Editing an antibody Fv against acylphosphatase

The target is acylphosphatase, a small enzyme that hydrolyses acyl phosphates. The site considered here takes in a glycine-containing loop, the helix that follows it, the end of a second helix with its adjoining loop, and nearby strand residues.

Target sequence: MREMAAIVRGRVQGVWFRGWTRETARAIGATGWVRNLPDGTVEILAHGTDAQLDQLEAALWQGPPLARVTAIESRRADTDAPLPDFSVRR

Starting Fv: VH: QVQLQQSAAELARPGASVKMSCKASGYISILIYIHWIKQRPGQGLEWIGYIVPETGRIEYNQKFRDKTTLTADKSSSTAYMQLSSLTSEDSAVYYCARFDLFKAGALYWGQGTLVTVSA VL: QAVVTQESALTTSPGETVTLTCRSSTGTDEDLVPVNWVQEKPDHLFTGLIGGTSNRMPGVPARFSGSLIGDKAALTITGAQTEDEAIYFCALYYGGRFVFGGGTKLTVL

Structure prediction before any mutation:
């Protein structure tokens, strides 16, 4: 299992981005969480296979229709403790 | 142009089961949900649940969990819903609807399958 | 436990602008919950009009538009036509599930 930590920049808050990310991750079969950061970005932690995380990252560039993603900064590492579901955090 | 073709009307007796189909034309991806919706005469719309045909992910409305079984065959782009232990309250039109998460949650409706349960 | 409220009936005339509304009681935090608008015509013919609150679906006439007005979602028909006489449902996508309003019967006289 792999862990991806990502920061998404752009017009990504107040546009259903967190809810959209949760539903997208659940459809892919990835687990983790998503939250808004005070600087206007969105932070994501995701667990899955590299194929699942590739699909999620590609989907994040698209986002929901009112979002405008301008950058994604991500890194991956191995994990032995994947989360059981995908949630929205505070 | 997205089309959903639903199977023909069903006439069934109480206690029986019926299985209906929903064939999607066009593009199928991991972000496509097939939702099922019930409409009884003079009543509103009730959400039954969904299946993601590409991954097999399913969620049910708790009200319908013991009544319905959702399956899919991704090779034929067809989703199925089985209703079990039929009663007169199951007489309704059942719709499948394609929800495309990328296209702003666009919702494309099938033409409906009428189920009539009578003794 | 979301409850979705719509006007039960509205009447308009050809050429007029009419706005249908959809309000949710849900306690979701914030992000605009996406709203779908669906038209039901006789013989249970359902046609999606608007997805994601404001995006017109392919083939839907330009007179239909979706927006937010305060705490409500709105479907506006600019220059109503007699063929727009129908029942209009809003559907909220909440937590992976759809919650439907009771529908608004639009009469065009």
């Amino acid at each position: 299992m792999r862990e991806m930590a990502a920061i998404v920049r752009g017009r990504v808050q107040g546009v259903w981005f967190r809810g959209w990310t949760r539903e997208t991750a659940r459809a892919i079969g990835a687990t983790g969480w998503v939250r808004n950061l005070p600087d206007g970005t969105v932070e994501i932690l995701a667990h899955g296979t590299d194929a699942q995380l590739d699909q999620l990252e590609a989907a994040l560039w698209q986002g929901p229709p009112l979002a405008r993603v301008t950058a994604i900064e991500s890194r991956r590492a191995d994990t032995d403790a994947p989360l059981p579901d995908f949630s929205v955090r505070r | 142009q997205v089309q959903l073709q639903q199977s023909a009307a069903e006439l069934a007796r109480p206690g029986a089961s019926v299985k209906m189909s929903c064939k999607a034309s066009g593009y199928i991806s991991i972000l496509i949900y097939i939702h099922w919706i019930k409409q009884r005469p003079g009543q509103g719309l009730e959400w039954i649940g969904y299946i993601v045909p590409e991954t097999g992910r399913i969620e049910y409305n708790q009200k319908f969990r013991d009544k319905t079984t959702l399956t899919a065959d991704k090779s034929s782009s067809t989703a199925y819903m089985q209703l079990s232990s039929l009663t007169s309250e199951d007489s309704a039109v059942y719709y499948c609807a394609r929800f495309d998460l990328f296209k702003a949650g666009a919702l494309y409706w099938g033409q409906g399958t009428l189920v009539t349960v009578s003794a | 436990q979301a409850v979705v409220t719509q006007e039960s009936a509205l009447t308009t005339s050809p050429g007029e602008t009419v706005t249908l509304t959809c309000r949710s009681s849900t306690g979701t935090d914030e992000d605009l919950v996406p709203v779908n608008w669906v038209q039901e015509k006789p013989d249970h013919l359902f046609t999606g009009l608007i997805g994601g609150t404001s995006n017109r679906m392919p083939g839907v006439p330009a007179r239909f538009s979706g927006s937010l007005i305060g705490d409500k979602a709105a479907l506006t028909i600019t220059g109503a036509q007699t063929e727009d006489e129908a029942i209009y449902f809003c559907a909220l996508y909440y937590g992976g599930r759809f919650v439907f309003g009771g529908g608004t019967k639009l009469t065009v006289l």

All structures and outcomes here are computed, and none comes from an experiment. Binder residues carry H: for the heavy chain or L: for the light chain, and unprefixed residues belong to the target. Numbering runs sequentially along each chain and follows no antibody scheme. Each candidate is built on, and compared with, the best design so far, called the template.

1. H:R57G removes a long, charged side chain from CDR-H2. The starting Fv has no reliable placement on the target, so H:Arg57 has no contacts we can assign. The edit is predicted to be deleterious and is dropped. The candidate cannot be placed reliably either, which leaves no structural explanation.

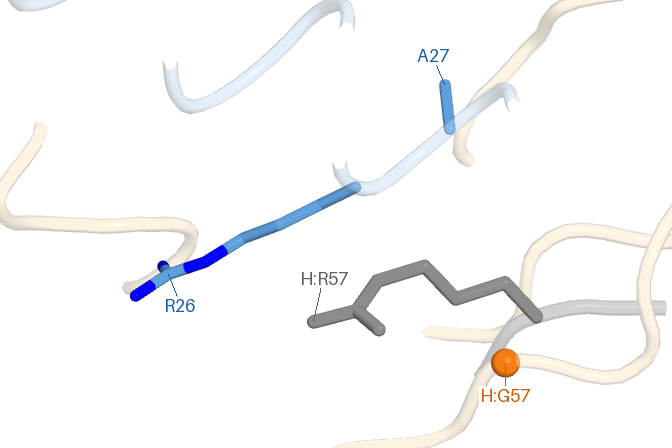
H:R57G near target Arg26 and Ala27, with the old side chain gray, the new one orange and the target's residues blue. Throughout, dashed lines are the polar contacts of just the one model drawn; only those that persist from model to model count as bonds in the text.

2. H:L31F puts an aromatic ring in CDR-H1, replacing a leucine whose contacts are likewise undefined. Predicted affinity is higher, and this candidate becomes the template. The Fv now has a well-defined pose, with H:Phe31 lying against Thr24, Ala27 and Ile28 in the first helix. These residues offer a largely nonpolar patch, and the broader ring probably covers it well enough to anchor the heavy chain.

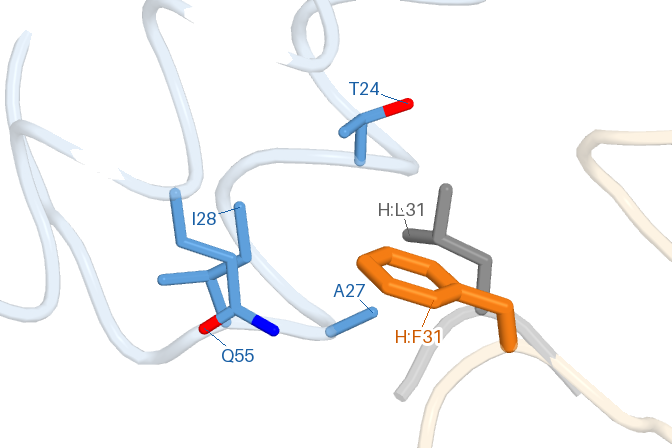
H:L31F with target Thr24, Ala27, Ile28 and Gln55.

3. H:R57Y replaces an arginine that now sits close to Arg26, one positive charge beside another. The predicted effect is strongly negative, so the arginine stays. The model no longer settles on a pose. Relieving the apparent repulsion is not enough: the arginine may contribute something that outweighs it, or a rigid ring may fit poorly here.

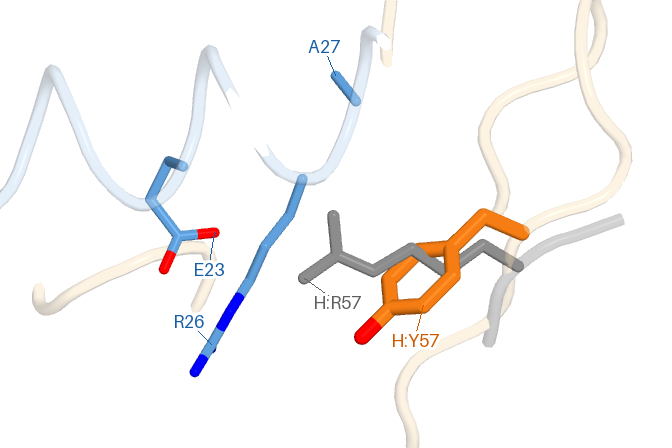
H:R57Y with target Glu23, Arg26 and Ala27.

4. L:E30T+L:D31L+L:Y93F removes two acids from CDR-L1 and a hydroxyl from CDR-L3. In the template both acids form salt bridges with Arg18, L:Glu30 makes a backbone hydrogen bond with Gly14, and L:Asp31 and L:Tyr93 rest against Trp16. By the model this candidate is far less likely to bind, and it is discarded. No dependable pose remains. Stripping both charge partners from Arg18 is a plausible cause, though three simultaneous edits cannot be told apart.

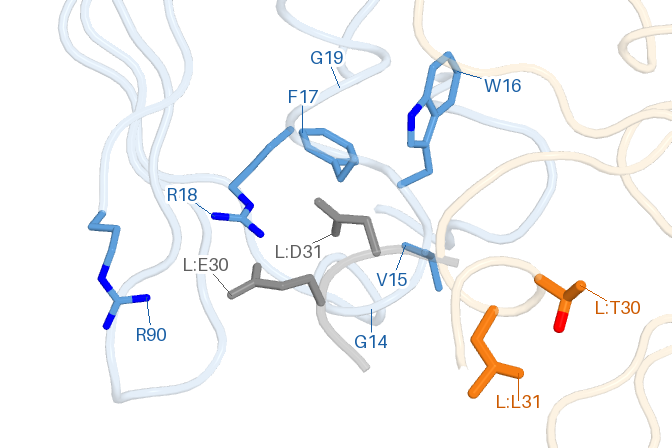
L:D31L and L:E30T, overlaid on the template's pose, with target Gly14 through Gly19 and Arg90.

5. L:E30D keeps the charge but shortens by one carbon the residue that pairs with Arg18 and bonds to the Gly14 backbone. The edit is predicted to be neutral, and the template stands. L:Asp30 only grazes Arg18, and both polar contacts are gone. Since that costs so little, the salt bridge from position 30 is probably dispensable.

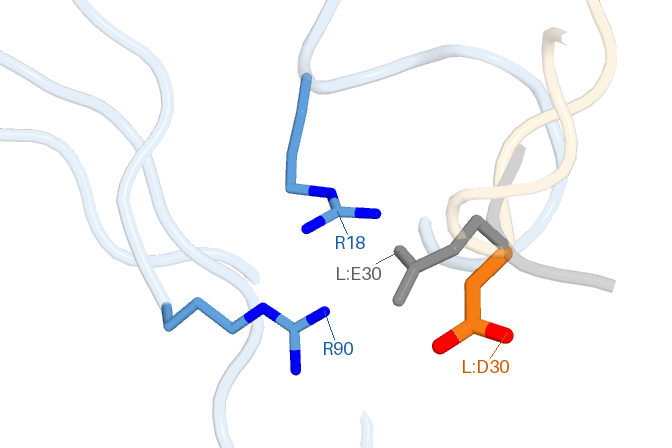
L:E30D with target Arg18 and Arg90.

6. L:E30P replaces the same glutamate, the partner of Arg18 and Gly14, with an uncharged ring that restricts the backbone. The predicted effect is positive, and the proline is carried forward. L:Pro30 makes a backbone hydrogen bond with Trp16, and its neighbours rearrange. L:Asp31 leaves the Trp16 side chain and gains hydrogen bonds to the Gly19 backbone and to Asn36, while L:Leu32 reaches Val88. The proline seems to hold CDR-L1 in a shape that seats the aspartate better in the target's loop.

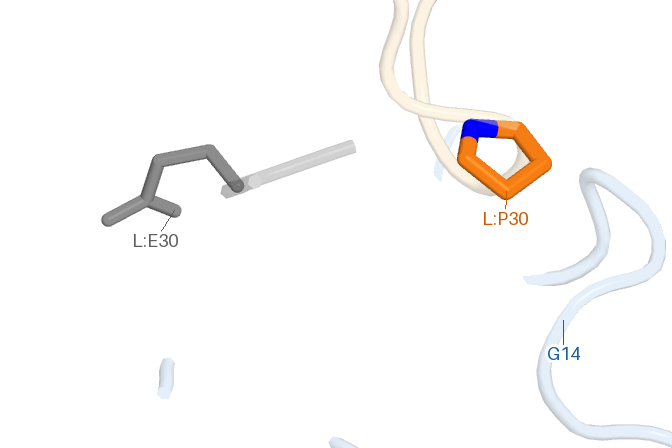
L:E30P near target Gly14, with the previous binder overlaid on the candidate's pose.

7. H:L101M alters a CDR-H3 residue in the middle of the interface. H:Leu101 touches Trp16, Trp20, Glu23 and Thr24, and its backbone hydrogen-bonds to Trp20. Predicted binding is much weaker, and the leucine is retained. The methionine preserves the hydrogen bond and the packing with Trp20 and Glu23 but loses Trp16 and Thr24. A new bond from H:Arg57 to the Arg26 backbone does not compensate. In this setting, the branched leucine appears to bridge the two tryptophans better than a flexible, unbranched chain.

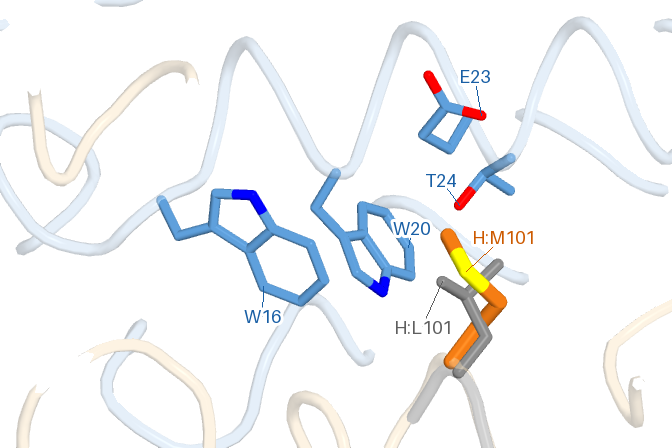
H:L101M with target Trp16, Trp20, Glu23 and Thr24.

8. L:S54D adds a negative charge to CDR-L2, where the serine only brushes Leu66. Predicted affinity is lower, so the edit is not kept. L:Asp54 makes fuller contact with Leu66, but a carboxylate gains little from a hydrocarbon neighbour and may pay for shedding water. H:Leu101 also loses its contact with Trp16, which could add to the cost.

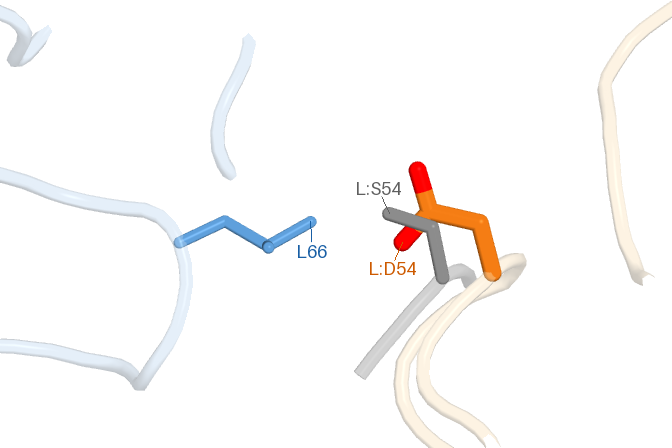
L:S54D with target Leu66.

9. H:R57K+L:D31S+L:S54R changes three loops. H:Arg57 is only just in touch with Arg26 and Ala27, as is L:Ser54 with Leu66. L:Asp31 hydrogen-bonds to the backbone of Gly14, Val15, Trp16 and Gly19 and to Asn36, packs against Gly14 and Arg18, and forms a salt bridge with Arg18. The combination is predicted to be strongly deleterious and is set aside. The pose becomes undefined. The aspartate has the most to lose and is the natural suspect, but this candidate does not isolate it.

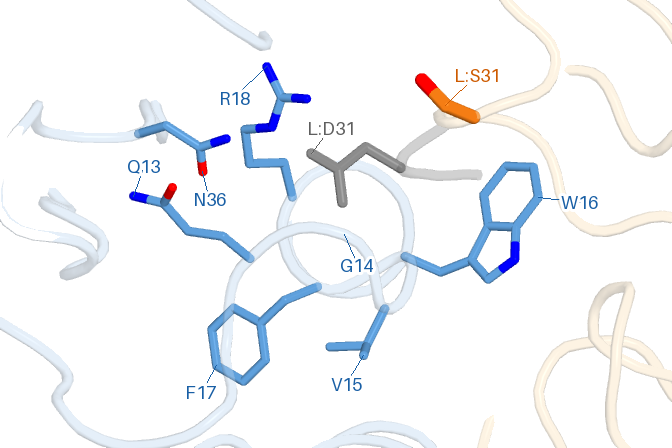
L:D31S with target Gln13 through Arg18 and Asn36.

10. L:D31N alone swaps that carboxylate, held among the loop backbone, Arg18 and Asn36, for an amide of nearly the same size. Predicted binding is far weaker, and the aspartate stays. Again the Fv cannot be placed with confidence. Asparagine cannot form the salt bridge, and it puts a hydrogen-bond donor where backbone NH groups probably require an acceptor. The loop looks like an anion-binding pocket, which would also account for the outcomes of the leucine and serine combinations.

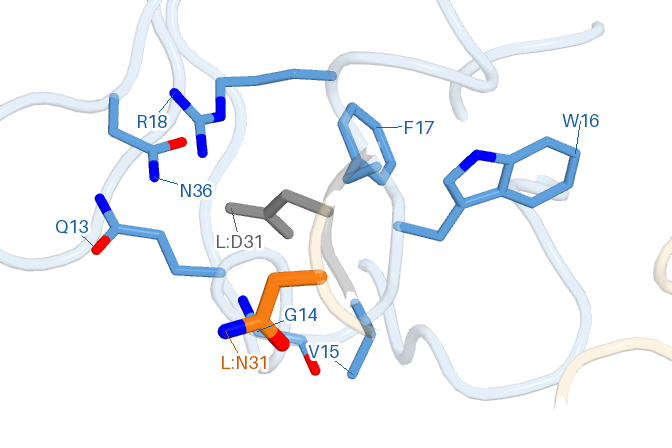
L:D31N with target Gln13 through Arg18 and Asn36.

11. L:P34V replaces a CDR-L1 proline that lies against Trp16. The model finds this candidate more likely to bind, and it takes over as the template. L:Val34 touches the same tryptophan, and on the other side of the interface H:Arg57 now packs against Arg26. Valine may fit the indole more closely or let the loop relax, but the local contacts do not show why it helps.

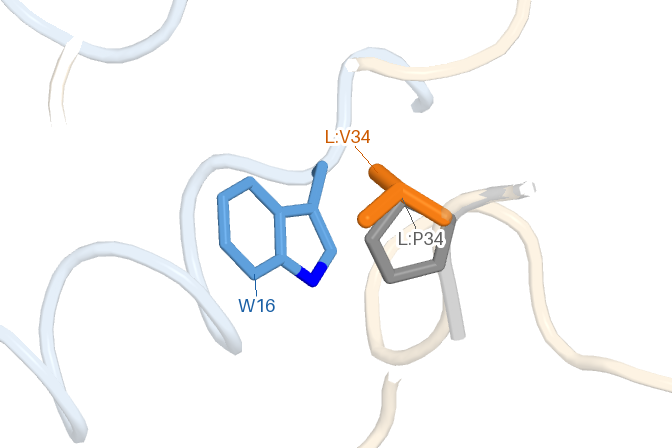
L:P34V with target Trp16.

12. H:L101M is now made on the valine-containing template, where the leucine still contacts Trp16, Trp20, Glu23 and Thr24 and bonds to Trp20 through its backbone. The predicted effect is negative, and the template is unchanged. This time the methionine holds Thr24 along with Trp20 and Glu23, but it again misses Trp16. H:Phe31 trades Ala27 for Ala59, and H:Tyr33 gains contact with Ala27 and a hydrogen bond to the Glu23 backbone. Losing Trp16 is common to both methionine candidates and may underlie the penalty.

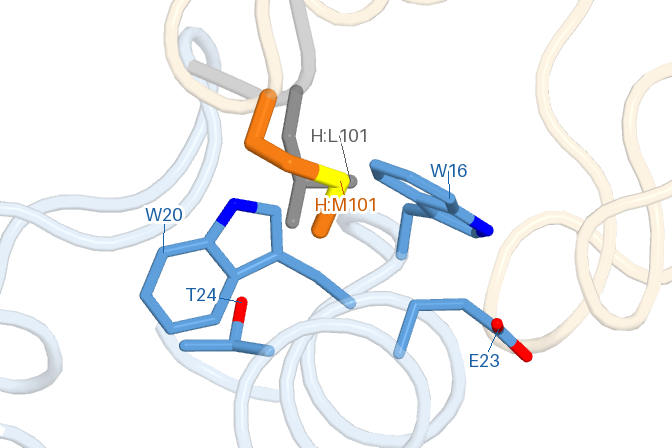
H:L101M with target Trp16, Trp20, Glu23 and Thr24.

13. H:I58T+H:F102N+L:N55I makes two positions more polar and one less so. H:Ile58 has no consistent target contact, H:Phe102 lies against Trp20, Ala59 and Gln62, and L:Asn55 touches Pro65. Predicted affinity is essentially unchanged, and none of the edits is adopted. H:Thr58 makes no steady contact either, H:Asn102 exchanges the ring's packing for a hydrogen bond to Trp20, and L:Ile55 covers both Pro65 and Leu66. Meanwhile H:Arg57 leaves Arg26, H:Ala104 leaves Trp16, and H:Leu101 loses its backbone bond to Trp20. Gains and losses may simply cancel.

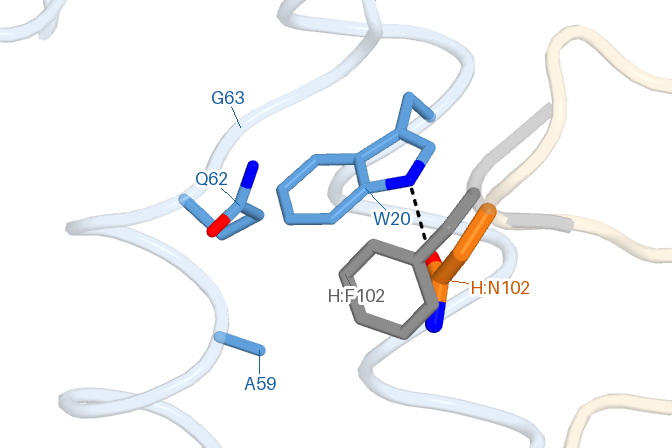
H:F102N with target Trp20, Ala59, Gln62 and Gly63.

14. H:R57Y is tried on a template in which the arginine packs against Arg26. Predicted affinity is much lower, and the edit is rejected. H:Tyr57 finds no lasting contact with the target. Arginines can stack despite their like charges, and neither tyrosine nor glycine may be able to substitute, although so modest a contact hardly explains the size of the loss.

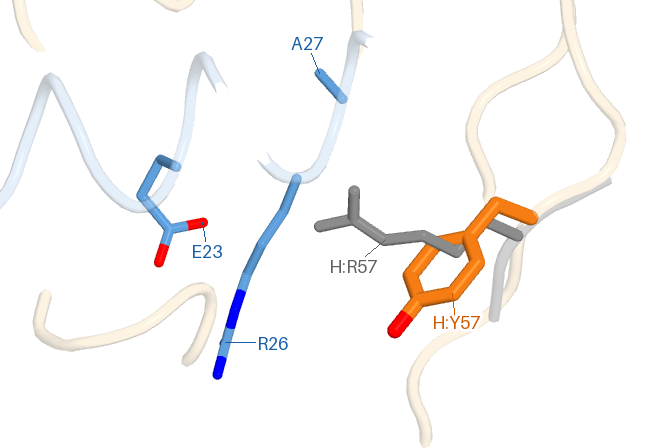
H:R57Y with target Glu23, Arg26 and Ala27.

15. H:L101M+H:F102I+L:N55I changes two adjacent CDR-H3 residues and one in CDR-L2. Beforehand, H:Leu101 spans Trp16, Trp20, Glu23 and Thr24, H:Phe102 touches Trp20, Ala59 and Gln62, and L:Asn55 touches Pro65. Together the edits are predicted to be beneficial, and all three are kept. H:Met101 now reaches both tryptophans and retains the backbone bond to Trp20. H:Ile102 touches only Gln62, while H:Phe31 moves from Ala27 and Ile28 onto Trp20 and Ala59, the surface H:Phe102 had covered. L:Ile55 spans Pro65 and Leu66, H:Tyr33 bonds to the Glu23 backbone, and L:Asp31 loses a bond to the Phe17 backbone. The smaller residue at 102 may allow a repacking that suits methionine, but no single edit can be credited.

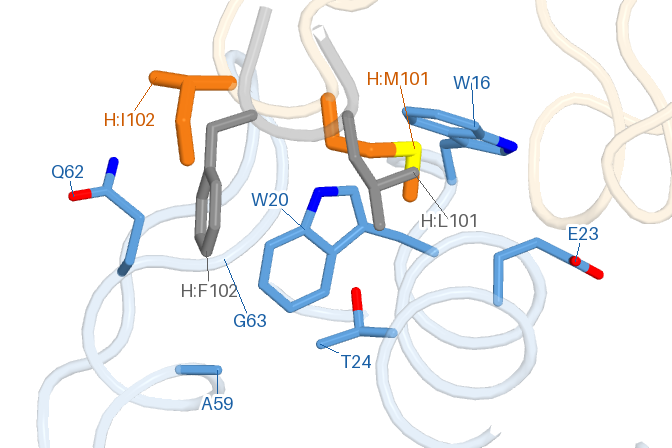
H:L101M and H:F102I with target Trp16, Trp20, Glu23, Thr24, Ala59, Gln62 and Gly63.

This candidate is the best overall. It carries H:L31F+H:L101M+H:F102I+L:E30P+L:P34V+L:N55I, has a confidently modelled interface, and is predicted to bind far better than the starting Fv.

Final Fv: VH: QVQLQQSAAELARPGASVKMSCKASGYISIFIYIHWIKQRPGQGLEWIGYIVPETGRIEYNQKFRDKTTLTADKSSSTAYMQLSSLTSEDSAVYYCARFDMIKAGALYWGQGTLVTVSA VL: QAVVTQESALTTSPGETVTLTCRSSTGTDPDLVVVNWVQEKPDHLFTGLIGGTSIRMPGVPARFSGSLIGDKAALTITGAQTEDEAIYFCALYYGGRFVFGGGTKLTVL

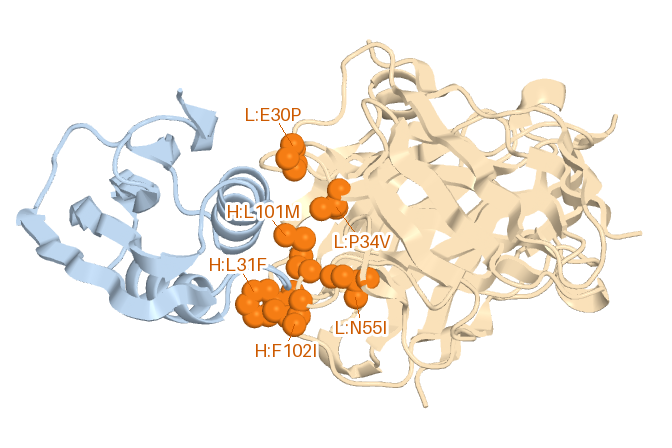
The whole final complex, with the target pale blue, the binder pale orange and the side chains that differ from the start as orange spheres.

For this target, the predictions favor a carboxylate at L:31, set against the loop at Gly14 and paired with Arg18 and Asn36. Even asparagine is a poor replacement. Next to it, proline at L:30 is preferred to either acid, and L:Leu32 adds contact with Val88.

They also favor nonpolar cover for the two tryptophans. Trp16 is surrounded by L:Val34, L:Tyr93, H:Phe99, H:Ala104 and H:101, which should reach Trp20 as well. Leucine does this, whereas methionine is favored only alongside H:Ile102 and L:Ile55. An aromatic ring at H:31 suits the nonpolar helical surface, and H:Arg57 is worth keeping despite its proximity to Arg26. Isoleucine at L:55 matches Pro65 and Leu66, though it is never tested alone. The changes to avoid are neutralizing L:31, putting tyrosine or glycine at H:57, placing an acid beside Leu66, and pulling H:101 away from Trp16.